# Editing a minibinder against a NERD domain-containing protein

The target is a NERD domain-containing protein from the FCB group of bacteria.

Target sequence: MSESELAAPLVAWLQDQNWDVYQEVQFRQRGGVADIVAVRNGIVWIIETKTSYSFKVLDQASSWPVHFRSVAVPKTFSDKRDYRVARFYYLVGVIEISSGGRIEEIVRPPVFTKNKKAVNDYKQQLTELHKTFASAGSKSGHHLTPYKQTILEVRRVIDENPGCTIKFLYQMLGSMHYANGPSFRGNLLKALCTFENDWCRVDHSGKSAKFYIRNNK

Starting binder: MSALDRRVRAVERRVVRLLEGKNVEGFRIEEIFFSLGDGKAAVFIQGKAIGDPSVTYELVVLMKKEEATEEKVLRQVREKLREKKRRLDQ

Predicted complex (target, then binder):
């Protein structure tokens, strides 16, 4: 199973437990991308989806300074006692995903930190654009996260309608969204200004922000 | 399995024979094994304090596979348990 194929059943499993699930989040403090960020009652859990279990993968997951960290890997023939090193040395949990999409948490992650301020800095960078779409999925050989899927559609609309506003984007794309208009507008503006400015130019000169595709060099 | 992995597994067998079920540095070692990967050996030990079974421990010593000789593993396990005991005795 690829990392993308692991994500769908894992997200569903987390949502069934009332976690707010965000995907493909790049935090300001780090250059890397967190595959899965789950939030529930102020608790932040970062889960890395990997094609195999290894000490290298555990070290990578252990670098996230949030409450809980885990790796999610395909079910394998590995000796399960090896996973105890994840818990007791790396302070990282282990989730196995079967080929049928069944989820089993083999090692529960220990609490890494109780520093609410530091974890809150990570939580505040999450947007609804990082959330999964209900029942959405990719059938192509290329797996896109919900964030990437949303951004591709937003880019298409801006390309077809140079100078459009957030209100226009909401009207064109509202059927895809899980939140009311103000939440969508705030989250999308943040994403376009923060994460997508390599291709999207924002004009703030008027009452409302207007969006353009940047002219390439 | 690599030749280095086979040698480290042989070290594991000798270390387990010497330490499992034994009292070391104030602790009974109830379980000890090696987990190998990425050029490293993780030596896992678990058990209870002698004289107080309510005090349990789980500890890991991480080292390069090339350095995982019987002598070095035994030394590092003892050092790890001494450190644990000092923290408990405070």
């Amino acid at each position: 199973m690829s990392e993308s194929e692991l994500a769908a059943p894992l997200v569903a499993w987390l949502q069934d437990q009332n976690w707010d699930v965000y995907q493909e989040v790049q935090f300001r403090q780090r250059g890397g991308v967190a595959d899965i960020v789950a939030v529930r009652n102020g608790i932040v859990w970062i889960i890395e989806t990997k094609t195999s279990y290894s000490f290298k993968v555990l070290d990578q997951a252990s670098s996230w300074p949030v409450h809980f960290r885990s790796v999610a890997v395909p079910k394998t023939f590995s000796d399960k006692r090896d996973y105890r090193v994840a818990r007791f040395y790396y302070l990282v949990g282990v989730i196995e995903i079967s080929s049928g999409g069944r989820i089993e948490e083999i090692v529960r992650p220990p609490v890494f930190t109780k520093n609410k301020k530091a974890v809150n800095d990570y939580k505040q960078q999450l947007t609804e654009l990082h959330k999964t779409f209900a029942s959405a999925g990719s059938k192509s050989g290329h797996h896109l996260t919900p964030y990437k899927q949303t951004i591709l559609e937003v880019r298409r609309v801006i390309d077809e309608n140079p100078g459009c506003t957030i209100k226009f984007l909401y009207q064109m794309l509202g059927s895809m969204h899980y939140a009311n208009g103000p939440s969508f507008r705030g989250n999308l503006l943040k994403a376009l200004c923060t994460f997508e400015n390599d291709w999207c130019r924002v004009d703030h000169s008027g009452k409302s922000a207007k969006f353009y595709i940047r002219n390439n060099k | 399995m690599s030749a280095l992995d086979r040698r480290v597994r042989a070290v594991e067998r000798r270390v387990v024979r010497l330490l499992e079920g034994k009292n070391v540095e104030g602790f009974r070692i109830e379980e000890i094994f090696f987990s190998l990967g990425d050029g490293k050996a993780a030596v896992f030990i678990q058990g209870k304090a002698i004289g107080d079974p309510s005090v349990t421990y789980e500890l890991v010593v991480l080292m390069k596979k090339e350095e995982a000789t019987e002598e070095k593993v035994l030394r590092q396990v003892r050092e790890k348990l001494r450190e644990k005991k000092r923290r408990l005795d405070q």

All structures and binding effects here are computer predictions, not measurements.

## Round 1

Glu12Arg + Phe33Ser + Lys40Arg leaves a weaker predicted binder than the reference, meaning the best design so far (here, the starting one).

On binder strand 2, Phe33 lies against target Arg81, whereas serine hydrogen-bonds to target Arg84. On strand 3, Lys40 rests on target Phe55, whereas arginine forms a salt bridge with target Asp59. Position 12, in helix 1, makes no lasting contact either way. The new polar links may not repay the lost packing, but the three effects can't be separated.

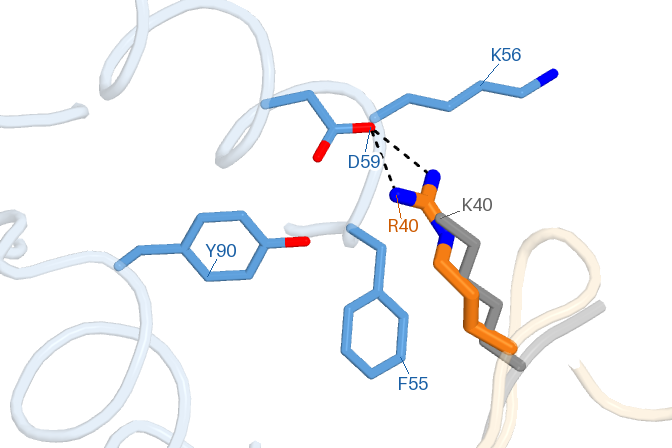
Lys40Arg, with the old side chain in gray, the new one in orange, and target Phe55, Lys56, Asp59 and Tyr90 in blue. Dashes in these pictures mark polar contacts in a single prediction; only those that persist from model to model count as bonds in the text.

## Round 2

Gly37Leu likely makes the binder much looser than the reference.

Gly37, on strand 2, only grazes target Phe55. Leucine reaches both Tyr53 and Phe55 of the target, and binder Asp38 picks up contact with target Ser54. Extra contacts alone don't explain a loss; perhaps a bulky hydrophobic side chain strains the fit beside the Asp38 loop.

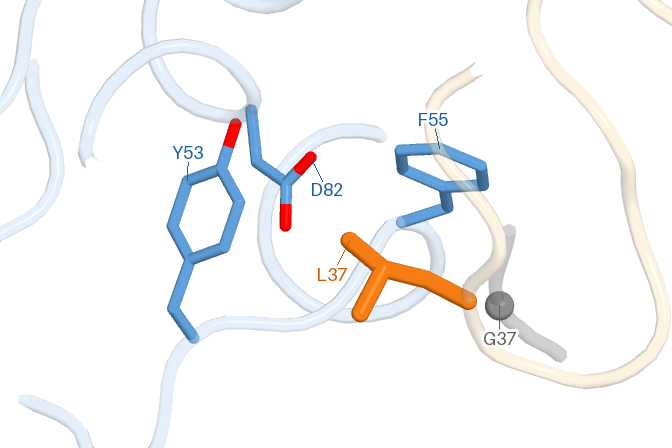
Gly37Leu with target Tyr53, Phe55 and Asp82.

## Round 3

With Glu12Trp + Phe33Tyr + Val60Trp, predicted binding deteriorates sharply against the reference.

The variant has no reliable docked position, so its contacts are unknown. In the reference, Phe33 meets target Arg81, and Val60, on strand 4, meets target Tyr89. Tryptophan may be too large to replace that valine, though the other edits could contribute.

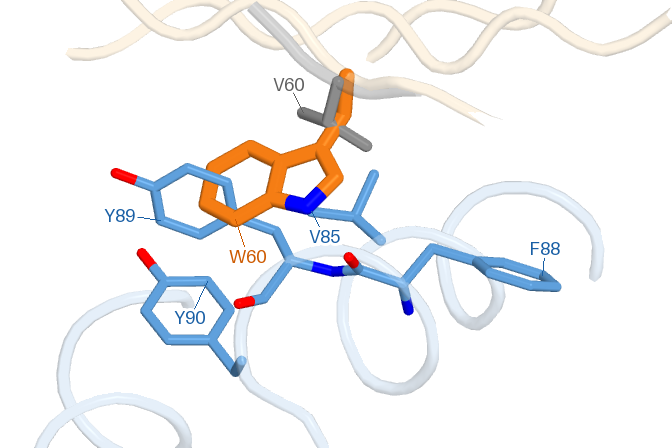
Val60Trp, overlaid on the reference pose, with target Val85, Phe88, Tyr89 and Tyr90.

## Round 4

Compared with the reference, the binder carrying Phe33Tyr shows a loss of predicted affinity.

Tyrosine keeps the ring's contact with target Arg81 and adds a hydrogen bond to that residue's backbone. Binder Glu31 also gains a salt bridge to Arg81. These gains don't account for the result, although stripping water from a hydroxyl can cost more than its new bond returns.

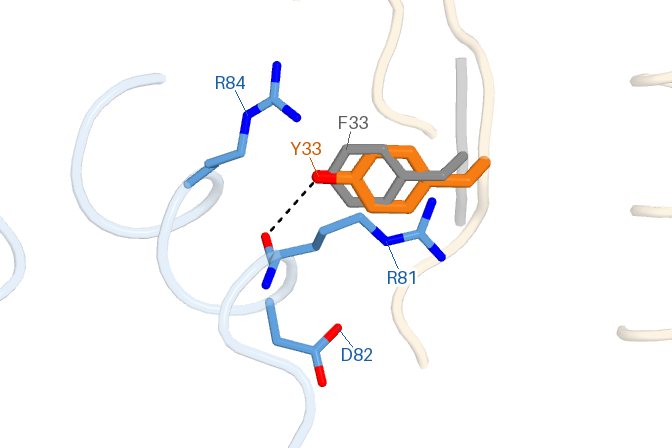
Phe33Tyr with target Arg81, Asp82 and Arg84.

## Round 5

Leu36Ile + Asp38Ser + Phe44Tyr looks like a downgrade from the reference in the prediction.

Position 36, on strand 2, just brushes target Phe55 either way. Asp38 touches Phe55 and hydrogen-bonds to the backbone of target Phe55 and Lys56; serine keeps none of this. On strand 3, Phe44 lies against target Arg84 and Phe88, while tyrosine stays on Arg84, adds a hydrogen bond to it and leaves Phe88.

Binder Lys40 gains a salt bridge with target Asp59, and Val60 reaches target Val85. The lost backbone bonds and aromatic contact are both plausible causes of the drop.

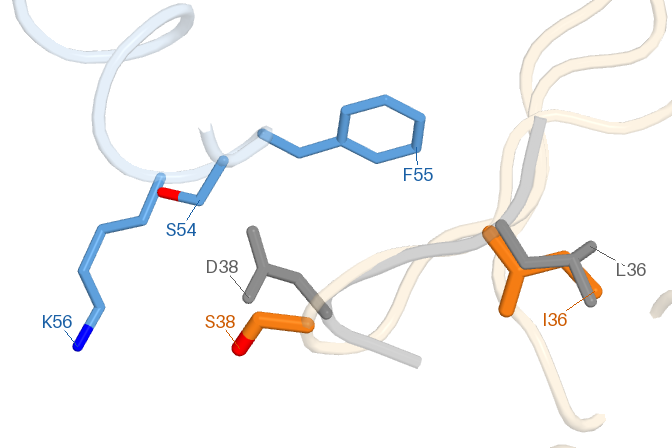
Asp38Ser and Leu36Ile with target Ser54, Phe55 and Lys56.

## Round 6

Glu31Gln + Asp38Gly + Lys40Leu leaves a much weaker predicted binder than the reference.

No convincing complex emerges. The edits remove the charge that pairs Glu31, on strand 2, with target Arg84, delete the Asp38 side chain, and replace the lysine lying along target Phe55. Disturbing several contacts together may be too much.

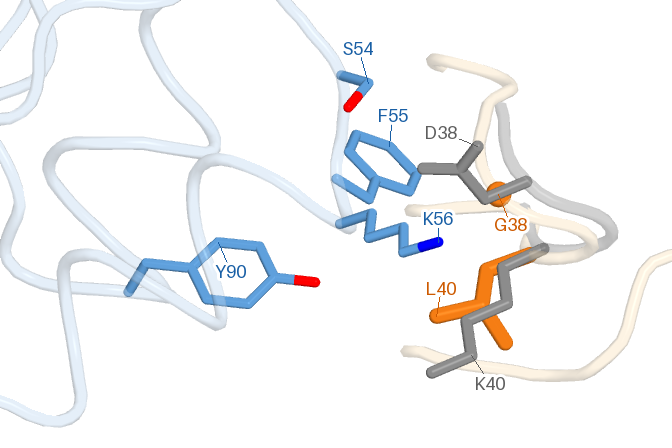
Asp38Gly and Lys40Leu, overlaid on the reference pose, with target Ser54, Phe55, Lys56 and Tyr90.

## Round 7

Phe44Glu likely makes the binder far looser than the reference.

This one edit is enough to leave the docking uncertain. Glutamate could in principle pair with target Arg84, but it can't supply the broad nonpolar face that Phe44 offers both Arg84 and Phe88. The site appears to need packing more than an opposite charge.

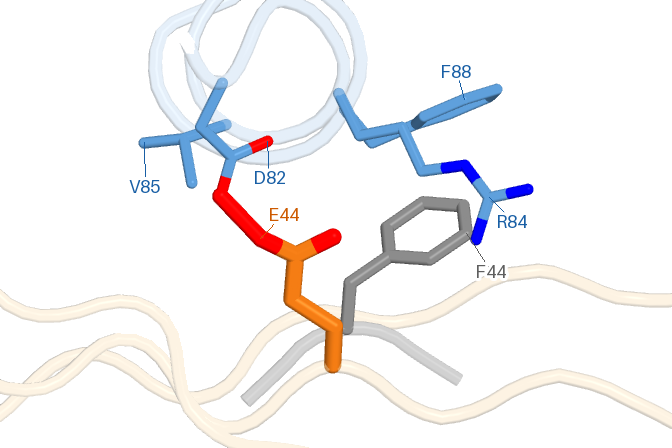
Phe44Glu with target Asp82, Arg84, Val85 and Phe88.

## Round 8

With Lys72Phe + Gln76Lys + Glu79Lys, predicted binding improves on the reference. All three edits carry forward into the new reference.

They sit in binder helix 2, and none makes a persistent target contact before or after, so contacts don't explain the gain. An effect on the binder's own fold or overall charge is possible, and no single edit can take the credit.

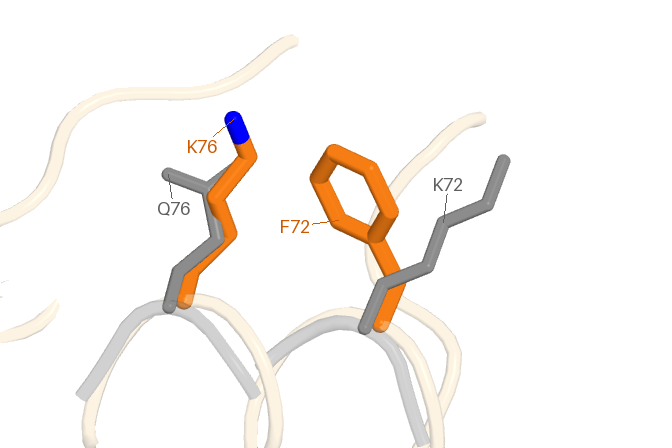
Lys72Phe and Gln76Lys, with no target residue near enough to draw.

## Round 9

Compared with the reference, the binder carrying Gly37Ser shows a gain in predicted affinity. It becomes the reference, keeping the helix 2 edits.

Where glycine hardly reaches target Phe55, serine nestles against it and hydrogen-bonds to its backbone. Binder Asp38 gives up its packing against Phe55 but gains a hydrogen bond to target Ser54. Taken with the leucine result, this suggests room for a small polar side chain but not a large greasy one.

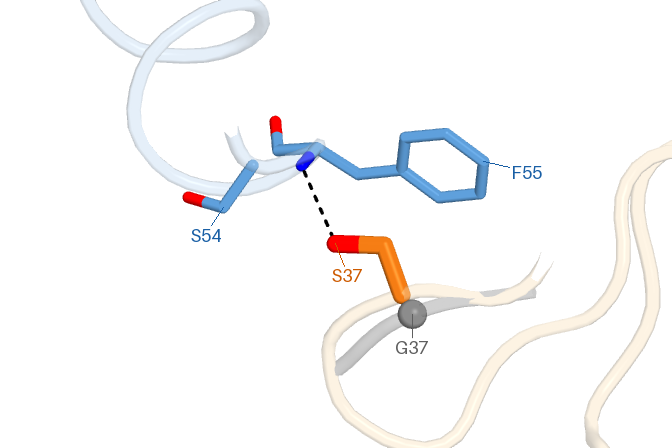
Gly37Ser with target Ser54 and Phe55.

## Round 10

Glu31Ser + Asp38Tyr + Glu58Asp looks like a major downgrade from the reference in the prediction.

The binder can't be placed with confidence. Serine can't reproduce the Glu31 salt bridge to target Arg84, and tyrosine is an unlikely substitute for the compact carboxylate that bonds to target Ser54, Phe55 and Lys56. Glu58, which leans on target Phe88 from strand 4, is also shortened. Which change matters most is unresolved.

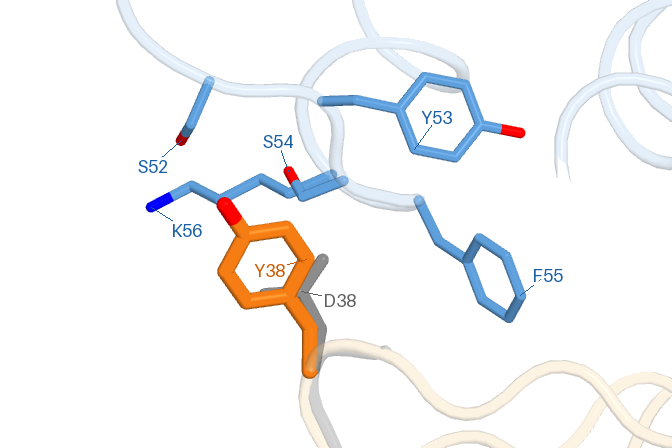
Asp38Tyr, overlaid on the reference pose, with target Ser52, Tyr53, Ser54, Phe55 and Lys56.

## Round 11

Phe33Glu + Val60Leu + Leu62Ile leaves a far weaker predicted binder than the reference.

There is no dependable pose to inspect. In the reference, Phe33 now contacts target Arg81 and Arg84, Val60 contacts target Phe88 and Tyr89, and Leu62, also on strand 4, contacts target Phe55 and Tyr89. Losing the ring could be responsible, as could reshaping two side chains in this hydrophobic patch.

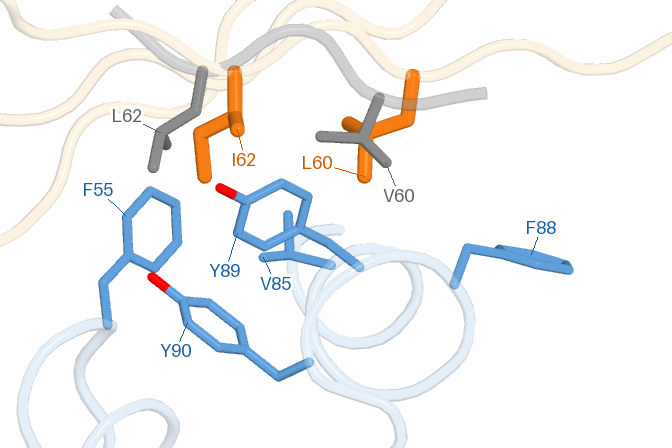
Leu62Ile and Val60Leu with target Phe55, Val85, Phe88, Tyr89 and Tyr90.

## Round 12

Val60Tyr likely makes the binder much looser than the reference.

Tyrosine keeps valine's contacts with target Phe88 and Tyr89, reaches target Arg84 and Val85, and hydrogen-bonds to the Val85 backbone. Its neighbors on binder strand 3 lose out, though: Ala42 leaves Val85, Phe44 leaves Phe88, and Gln46 loses a hydrogen bond to Arg84. The ring seems to wedge the surfaces apart, consistent with the poor showing of variants containing tryptophan or leucine here.

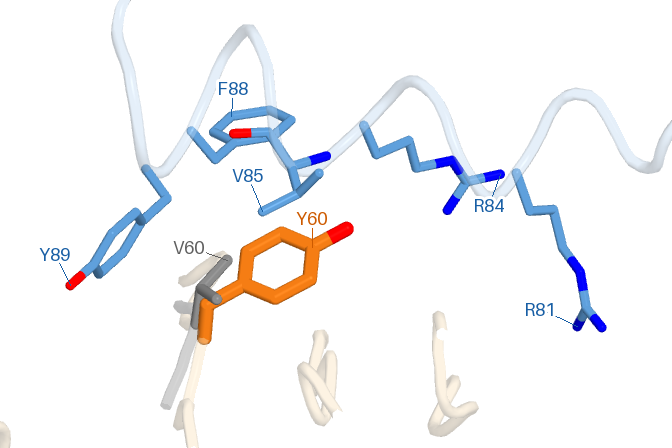
Val60Tyr with target Arg81, Arg84, Val85, Phe88 and Tyr89.

## Round 13

With Asp38Phe + Glu58Asp + Leu62Phe, predicted binding deteriorates steeply against the reference.

The modelled complex is too uncertain to read. Phenylalanine has no side-chain group to replace the hydrogen bonds of Asp38, and a ring at 62 may crowd target Phe55 and Tyr89. Neither effect can be separated from shortening Glu58.

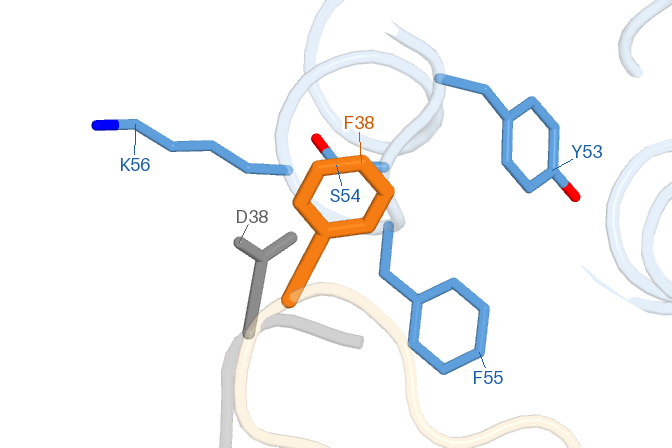
Asp38Phe, overlaid on the reference pose, with target Tyr53, Ser54, Phe55 and Lys56.

## Round 14

Compared with the reference, the binder carrying Glu31Asp + Glu58Asp + Leu62Tyr shows a large loss of predicted affinity.

Again, no trustworthy binding mode appears. The aspartates keep their charge but lose reach, toward target Arg84 from position 31 and target Phe88 from position 58. Tyrosine adds bulk where Leu62 meets target Phe55 and Tyr89. Any of these could contribute.

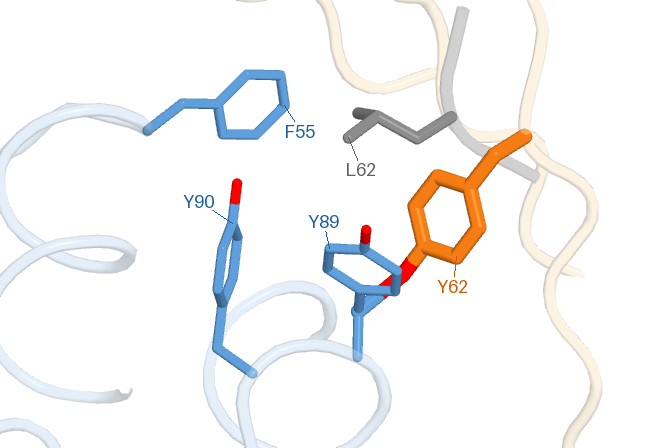
Leu62Tyr with target Phe55, Tyr89 and Tyr90.

## Round 15

Phe33Trp + Lys40Leu + Phe44Arg looks like a severe downgrade from the reference in the prediction.

The binder's placement is unresolved. Arginine at 44 would replace the ring against target Phe88 and bring a like charge toward target Arg84. That is a reasonable suspect given round 7, but the larger ring at 33 and the altered contact with target Phe55 at 40 are not tested alone.

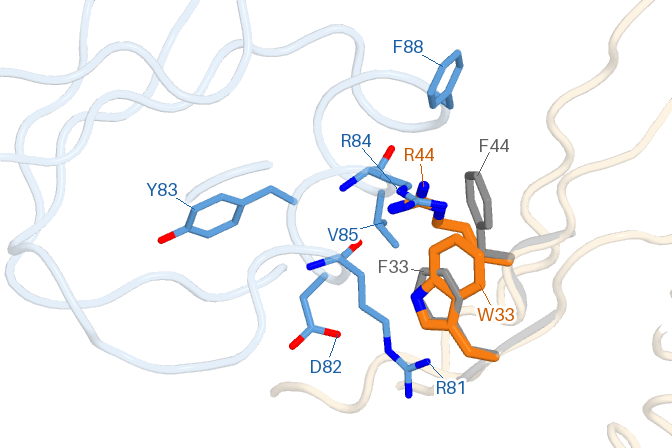
Phe44Arg and Phe33Trp, overlaid on the reference pose, with target Arg81, Asp82, Arg84, Val85 and Phe88.

## Round 16

Glu58Asn leaves the binder about as good as the reference in predicted affinity, and the edit is not kept.

Asparagine touches target Phe88 just as glutamate does. Binder Glu31 gains a salt bridge with target Arg81, while Gln46 loses its hydrogen bond to target Arg84. Neither the charge nor the full length of Glu58 appears essential, which cautions against blaming Glu58Asp for the earlier losses.

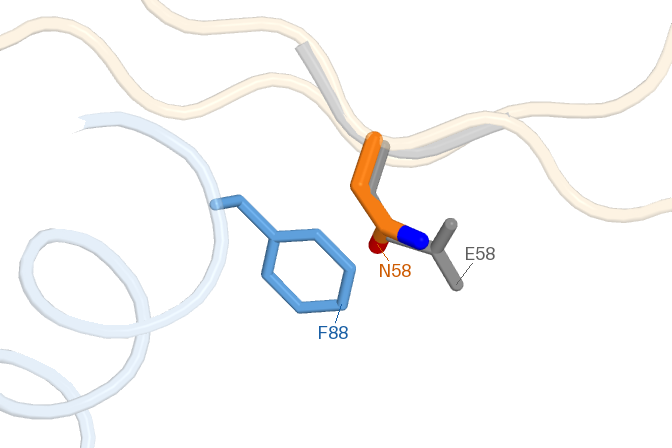
Glu58Asn with target Phe88.

## The final design and what the target favors

The best design comes from round 9 and carries Gly37Ser + Lys72Phe + Gln76Lys + Glu79Lys. It is predicted to bind far better than the starting binder, with a confidently modelled interface.

Final binder: MSALDRRVRAVERRVVRLLEGKNVEGFRIEEIFFSLSDGKAAVFIQGKAIGDPSVTYELVVLMKKEEATEEFVLRKVRKKLREKKRRLDQ

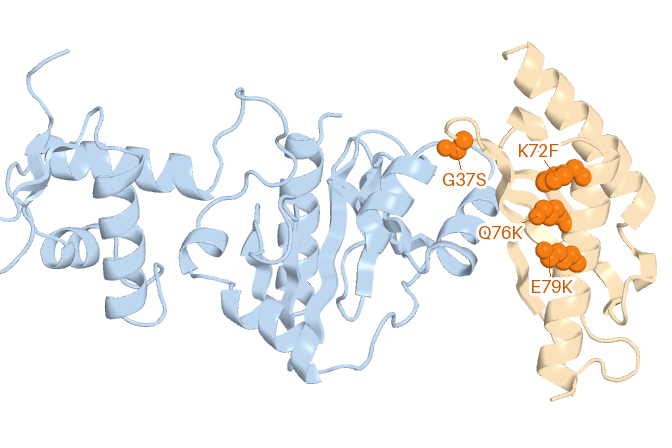
The whole final complex, with the target in pale blue, the binder in pale orange, and side chains that differ from the start as orange spheres.

The predictions favor a closely fitted binder sheet against target Phe55, Val85, Phe88 and Tyr89. Binder Ala42, Val60 and Leu62 supply small to medium hydrophobic side chains, and Lys40 lies along Phe55. Phenylalanine is favored at binder 44, against target Arg84 and Phe88, and at 33, against target Arg81 and Arg84.

Around that core, the predictions favor compact hydrogen-bonding groups: binder Ser37 and Asp38 at target Ser54 to Lys56, with Ser35 bonding to target Asp82. In the final model, binder Glu31 and Gln46 engage target Arg84, and Glu12 pairs with target Arg81, though none of the three is tested alone. Binder position 58 accepts glutamate or asparagine, and the helix 2 edits are supported only as a set.

The predictions argue most directly against bulk at binder 37 or 60, glutamate at 44 and an added hydroxyl at 33. Replacing Asp38 or Leu62 is also disfavored, but only in combined edits. Extra contacts are a poor guide here, since several variants gain them and are still predicted to bind less well.